User: The target is a putative signal peptide protein from Oliverunavirus, possibly just one domain of it. What is its binding site like?

Target: MKFIIALIIGVLYAGNVTAQNQYVSTDNYGGLVHQYIEAAEILEEFQTLVVFDKACVSACTIYLSTEYTFPKCMKKGTIFGFHKPRFTKDTKVKDQNYLDLMIRAMWNSYPQPIKDYLTIHGWPEGNKYTIMLDKDMEGVLPYC

Starting 67-residue minibinder: MRRRRRRRPGEPPDWVQPMLSAGIDYMAKHGYDPDEVAELRRWLADPSLSRAERADLIKRVLPNIEQ

Folding the sequences together gives this model.
């Protein structure tokens, strides 16, 4: 009887011992690509759980790269917005070949369900977006 | 059967390495300081960068791309 009780308690403690760092990304509309790459590298190093909440748009979608193994989940109703990267407007020398390489690298980094969606609905330039709802993302992310 | 290579802590991600390499080549072509270009090439090849060095490498090579 005491041995059986100790075994049950030990199993519950083992199941509850794992603590996981968590980062909640709420209403994230992107920005400078290099900042999001470094943030993703930090999230990967620490295996931080990323919770997508409300919106993940533009450079935020770097966190969805197949290169990264950090755990991810989405809150119900979260939208995901995609457009191609671009040079900042204050960039003096805009080498289109370099930008095309970036576009190709980002495309290749996305999970296949996202590529399939963008192929059908477009992957726009500028300030337009292709939107995937949480329901469209069910092949990519679990709900939290 | 492909084996997944474990990245070293300071190594930039595989998906951006071609962009970083091309970005450093771009800097060399457009009159950046040769000593700076050489430093960035050494950092790109260095698997043991600190987080600060990796962040600085990525920023110095990709400062002007937004999404």
């Amino acid at each position: 009887m005491k041995f059986i009780i100790a075994l049950i308690i030990g199993v519950l403690y083992a199941g509850n011992v794992t603590a996981q760092n968590q980062y909640v990304s709420t209403d994230n509309y992107g920005g400078l690509v290099h900042q999001y790459i470094e943030a993703a590298e930090i999230l990967e190093e620490f295996q931080t759980l990323v919770v997508f909440d409300k919106a993940c748009v533009s450079a935020c979608t770097i966190y969805l790269s197949t290169e990264y193994t950090f755990p991810k989940c989405m809150k119900k109703g979260t939208i995901f917005g995609f457009h191609k990267p671009r040079f900042t407007k204050d960039t003096k020398v805009k080498d289109q070949n370099y930008l095309d390489l970036m576009i190709r690298a980002m495309w290749n980094s996305y999970p296949q369900p996202i590529k399939d969606y963008l192929t059908i609905h477009g992957w726009p330039e500028g300030n337009k977006y292709t939107i995937m709802l949480d329901k469209d993302m069910e092949g990519v992310l679990p709900y939290c | 059967m492909r084996r997944r290579r474990r990245r070293r802590p300071g190594e930039p991600p595989d998906w951006v390495q071609p962009m970083l390499s091309a970005g450093i080549d771009y800097m060399a072509k457009h009159g950046y300081d040769p000593d700076e270009v050489a430093e960035l090439r050494r950092w790109l090849a260095d698997p043991s960068l600190s987080r600060a060095e990796r962040a600085d490498l990525i920023k110095r090579v990709l400062p002007n791309i937004e999404q």

Expert: The site combines helices bearing acidic and hydrophobic side chains with loops around target Gly31 and Arg86. Every structure and binding effect here is computed, a judgement from a modelled interface rather than a measurement.

User: Rate the first candidate, with asparagine in place of binder Arg51 and aspartate in place of Glu66.

Expert: Very harmful, by prediction. Originally, Arg51 forms a salt bridge with target Glu45, and Glu66 with target Arg86. The candidate has no reliable pose, so neither mutation can be singled out.

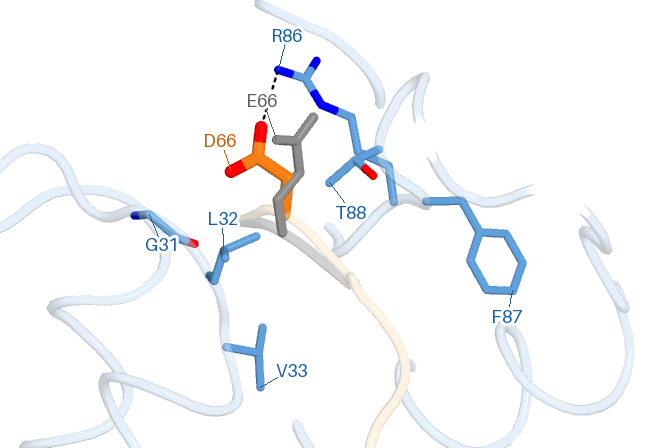
Aspartate in place of binder Glu66 near target Arg86 and Thr88, with the old side chain gray, the new orange and target residues blue. Only one of the repeated predictions is pictured each time, with dashes for its possible hydrogen bonds; some don't hold up in repeat predictions, and the text doesn't count them.

User: How does aspartate in place of Ala55, with proline in place of Glu66, compare with the starting design?

Expert: Its predicted affinity falls far short, and its placement is uncertain. Ala55 rests against target Glu38, which could repel aspartate. Proline lacks an amide hydrogen and may disrupt backbone pairing with target Arg86.

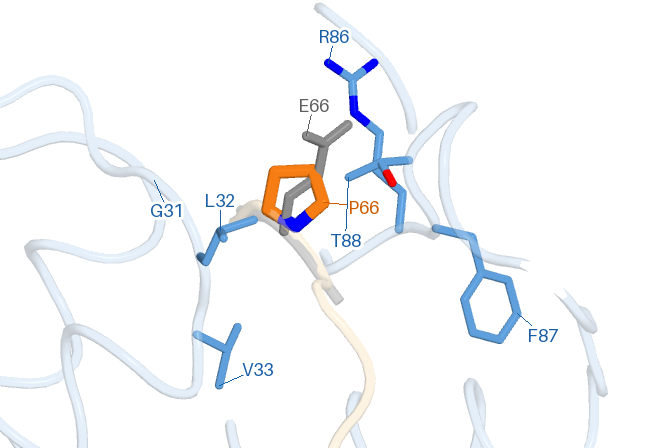
Proline in place of binder Glu66, with target Arg86, Phe87 and Thr88.

User: Would glutamate in place of Arg51 and aspartate in place of Asn64 make the complex more or less stable?

Expert: Less stable, in the model, with no dependable pose. Glutamate may repel target Glu45, while aspartate charges a position that pairs with target Thr88's backbone and touches Thr91.

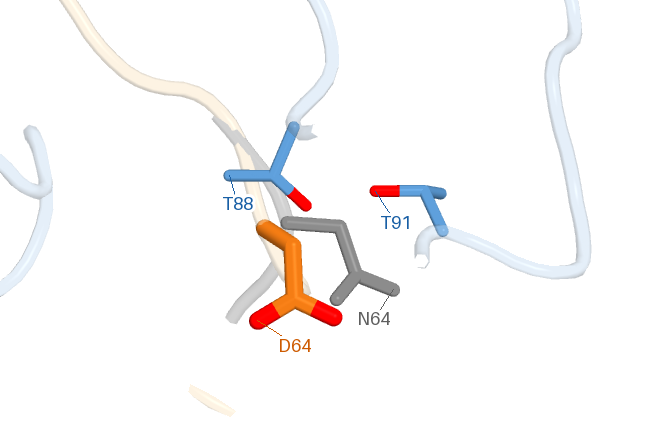
Aspartate in place of binder Asn64, with target Thr88 and Thr91.

User: Rate valine in place of Gly23, together with tryptophan in place of Gln67.

Expert: Most likely very harmful, and no clear pose emerges. Gly23 only grazes target Tyr98, but Gln67 hydrogen-bonds to the backbone of target Gly31, Ala59 and His83. Tryptophan may be too bulky there, though valine could contribute.

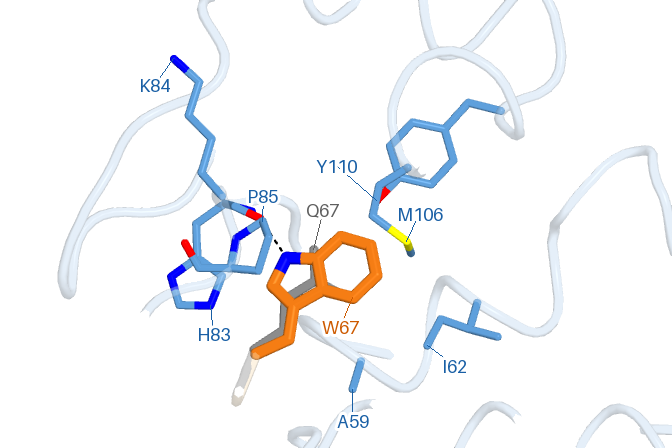
Tryptophan in place of binder Gln67, with target Ala59, His83 and Pro85.

User: How does tyrosine in place of Arg51 compare on its own?

Expert: It falls short in predicted affinity. Tyrosine cannot reproduce arginine's salt bridge with target Glu45, but without a trustworthy pose the cause stays open.

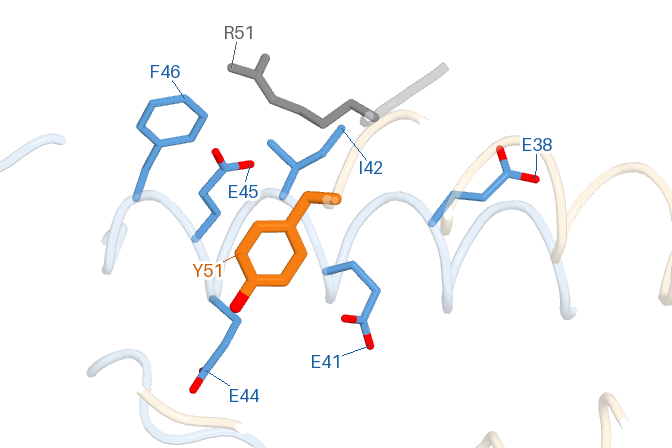
Tyrosine in place of binder Arg51, with target Glu41, Glu45 and Phe46.

User: What would alanine in place of Ile65 do to the complex's stability?

Expert: It is expected to lower it, and the pose becomes uncertain. Ile65 nestles among target Val33, Phe87 and Met102, a hydrophobic pocket that a methyl group probably underfills.

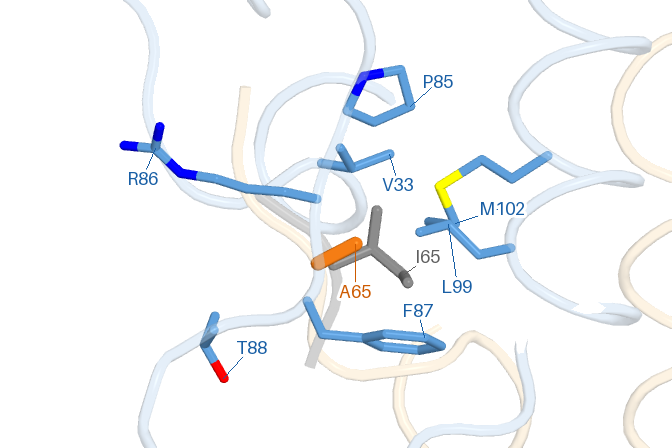
Alanine in place of binder Ile65, with target Val33, Phe87 and Met102.

User: Rate methionine in place of Leu62.

Expert: Neutral, by prediction. Both side chains touch target Met102, suggesting either hydrophobic shape serves. The mutation is not kept.

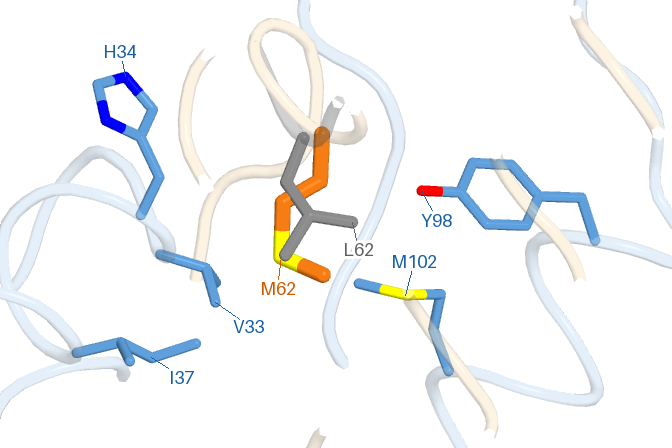
Methionine in place of binder Leu62, with target Tyr98 and Met102.

User: How does glutamate in place of Arg4, with isoleucine in place of Glu11, compare?

Expert: It closely matches the starting design's predicted affinity. Arg4 merely brushes target Thr69, and neither Glu11 nor the new residues make lasting contact. The starting design remains the best design so far.

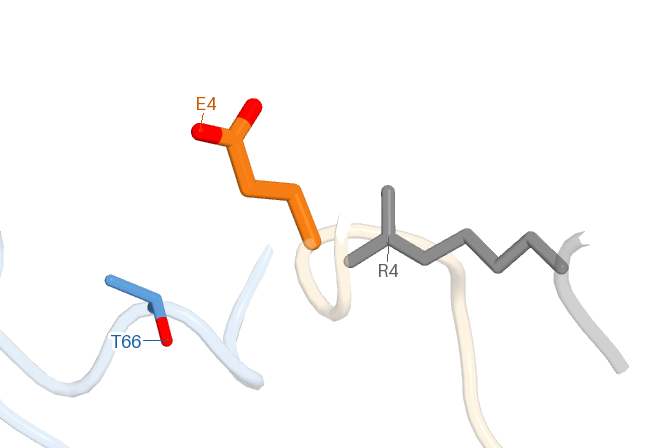
Glutamate in place of binder Arg4 near target Thr66, with the old binder laid onto the new pose.

User: With phenylalanine in place of Arg51 and lysine in place of Glu66, is the complex more or less stable?

Expert: Much more stable, in the model, making this the best design so far. Phe51 trades the salt bridge with target Glu45 for packing against Glu41 and Ile42. Lys66 loses its salt bridge with target Arg86 but keeps the backbone pairing and reaches Leu32. Binder Gln67 also gains a hydrogen bond to target Tyr110. Better packing may outweigh the lost charge pairs, though this candidate cannot divide the credit.

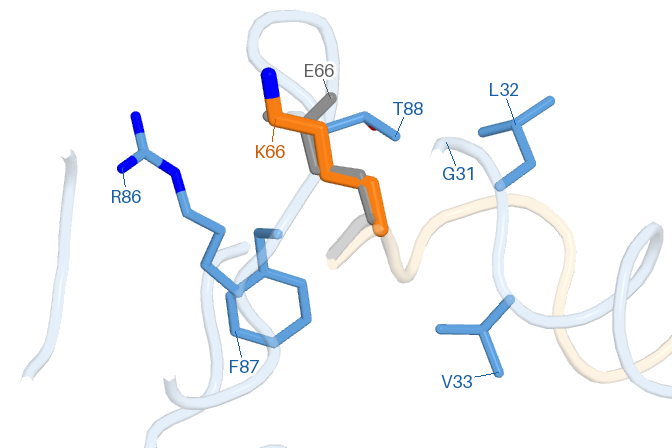
Lysine in place of binder Glu66, with target Leu32, Arg86 and Thr88.

User: Building on that, rate serine in place of Ala22 and valine in place of Ile58.

Expert: Very harmful, most likely, with no settled pose. Ala22 lies against target Tyr98 and Leu101, and Ile58 against target His34 and Ile37. Added polarity at one or lost bulk at the other could loosen the helices' fit.

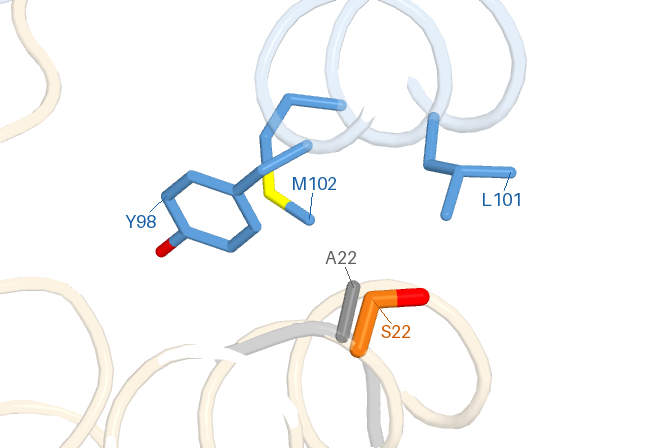
Serine in place of binder Ala22, with target Tyr98, Leu101 and Met102.

User: How does arginine in place of Tyr26, with tyrosine in place of Phe51, compare with the best design so far?

Expert: It falls far short in predicted affinity. Arg26 gains a salt bridge with target Asp95 but loses tyrosine's hydrogen bond to the Val93 backbone. Tyr51 leaves target Glu41 and Ile42, just skimming Glu45. Both tyrosine variants at position 51 fare poorly, hinting that the hydroxyl is unwelcome.

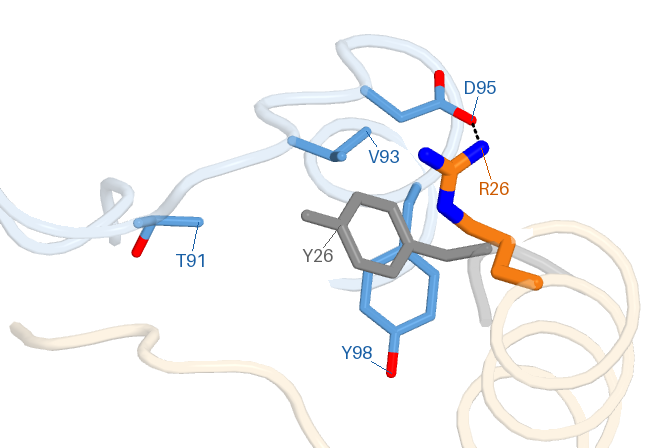
Arginine in place of binder Tyr26, with target Val93, Asp95 and Tyr98.

User: Would glutamate in place of Asp14 and alanine in place of Ile65 raise or lower stability?

Expert: Lower it sharply, by prediction. Glu14 retains a backbone hydrogen bond to target Glu67 but stops packing against it. Ala65 still touches target Val33 and Met102 but loses Phe87 and Tyr98, consistent with the earlier loss from this mutation alone.

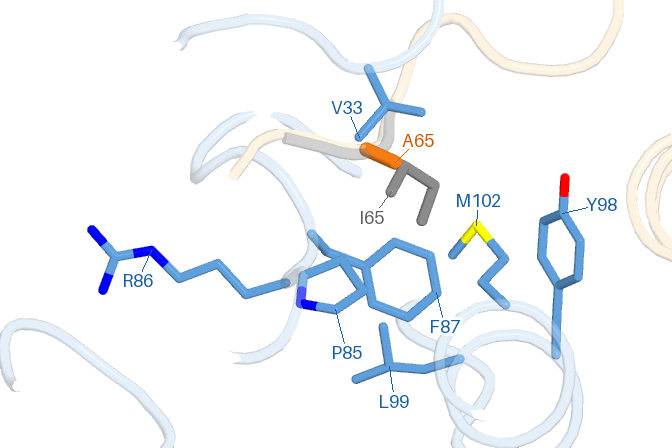
Alanine in place of binder Ile65, with target Val33, Phe87, Tyr98 and Met102.

User: Rate phenylalanine in place of Pro12.

Expert: Beneficial, by prediction, and it joins the best design so far. Neither residue touches the target steadily, so any effect seems indirect. Neighboring binder Pro13 now meets target Glu67, perhaps because the loop settles differently.

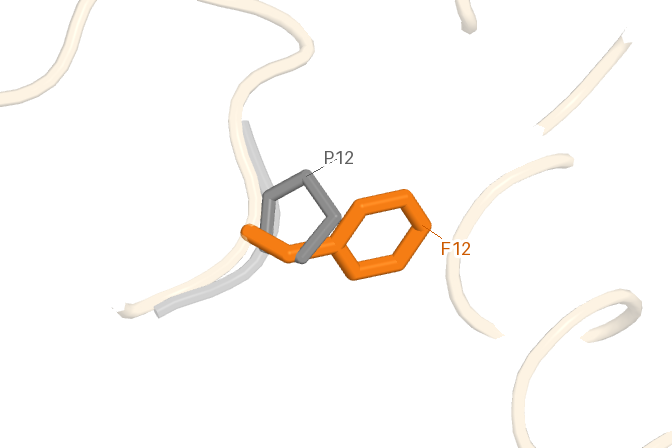
Phenylalanine in place of binder Pro12, with no target residue close enough to draw.

User: How does glutamate in place of Lys66 compare?

Expert: Its predicted affinity falls far short. Glutamate restores the salt bridge with target Arg86 and keeps the same packing partners, so local contacts do not explain the drop. This isolated reversal does show that the model prefers lysine, despite the neighboring positive charge.

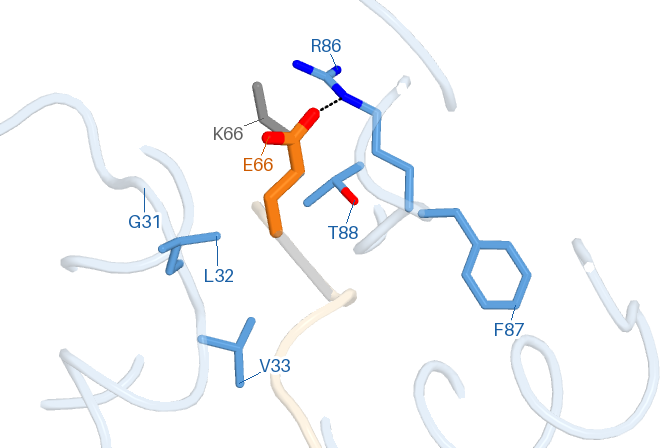
Glutamate in place of binder Lys66, with target Leu32, Arg86 and Thr88.

User: What happens to stability with leucine in place of Lys66 and histidine in place of Gln67?

Expert: The modelled complex is much less stable. Leu66 keeps the backbone pairing with target Arg86 but swaps contact with Thr88 for Gly31. His67 adds hydrogen bonds to the target backbone yet loses the one to Tyr110. Either mutation could be responsible.

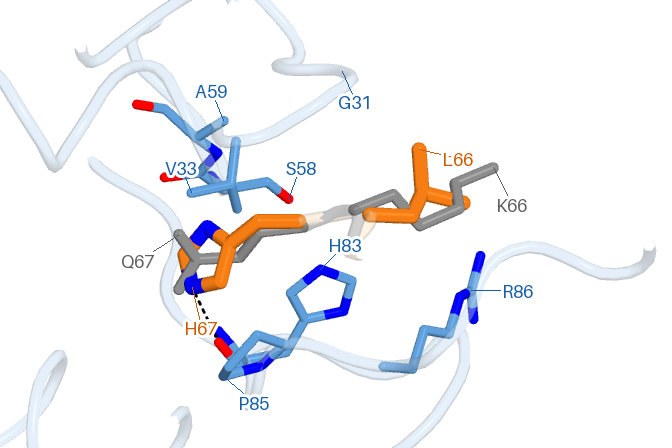
Histidine in place of binder Gln67 and leucine in place of Lys66, with target Gly31, Ala59, His83 and Arg86.

User: Rate aspartate in place of Asn64, by itself.

Expert: Most likely very harmful. Backbone pairing with target Thr88 survives, but packing against Phe87 and Thr91 disappears, and binder Lys29 and His30 lose their bonds to target Asp95. A negative charge may sit poorly where a neutral amide tucks in.

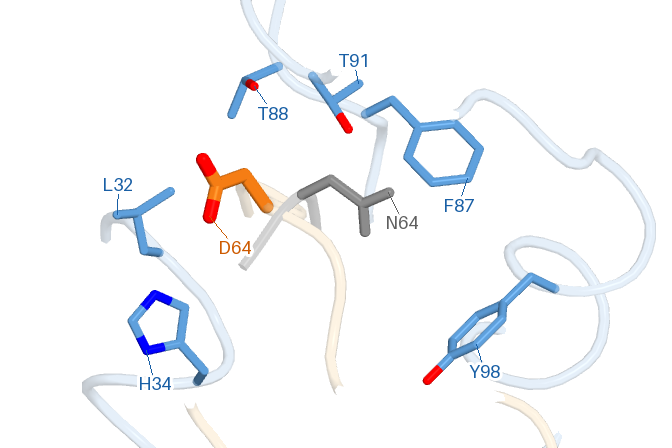
Aspartate in place of binder Asn64, with target Phe87, Thr88 and Thr91.

User: How does phenylalanine in place of Trp15, with glycine in place of Pro63, compare?

Expert: It outperforms the best design so far in predicted affinity, so both mutations are kept. Phe15 still touches target Ser65, Glu67, Tyr68 and Ser109, but gives up Ile37, Ile62, Met106 and tryptophan's hydrogen bonds. Binder Met19 now reaches target Met106. Position 63 has only glancing contacts either way. Glycine might relax the tail, but the contacts leave the gain unexplained.

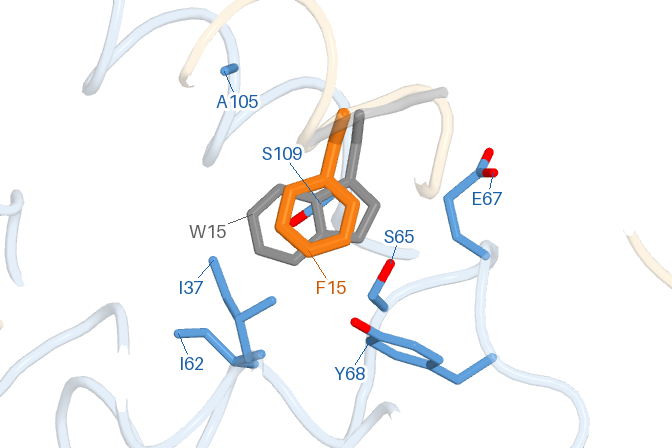
Phenylalanine in place of binder Trp15, with target Ser65, Glu67, Tyr68 and Ser109.

User: Which design is best overall?

Expert: That last candidate, carrying Phe12, Phe15, Phe51, Gly63 and Lys66. It is predicted to bind far better than the start, with a confidently modelled interface.

Final design: MRRRRRRRPGEFPDFVQPMLSAGIDYMAKHGYDPDEVAELRRWLADPSLSFAERADLIKRVLGNIKQ

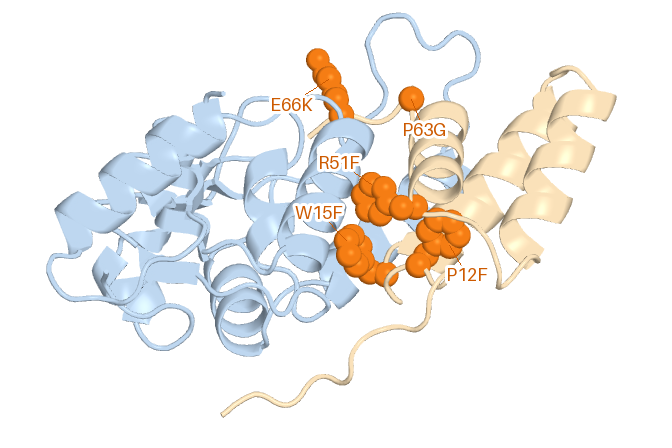
The whole final complex, target pale blue and binder pale orange, with side chains that differ from the start as orange spheres.

User: What does this target want from a binder?

Expert: The predictions favor a tail, binder positions 64 to 67, that pairs its backbone with the target's. The clearest preferences are neutral asparagine at 64, a bulky hydrophobe at 65 against target Val33, Phe87, Tyr98 and Met102, and lysine over glutamate at 66. Phenylalanine at 12 helps, apparently indirectly.

Support for the rest comes from paired mutations and is less certain: glutamine at binder 67 reaching target His83 and Tyr110, phenylalanine at 51 against target Glu41 and Ile42, phenylalanine at 15 with glycine at 63, and retaining Ala22, Tyr26 and Ile58 on the helices.

The predictions argue against acidic residues at binder 64 or 66, shrinking 65, tyrosine at 51 and, tentatively, rings at 67. They also caution against choosing a residue for its salt bridge alone.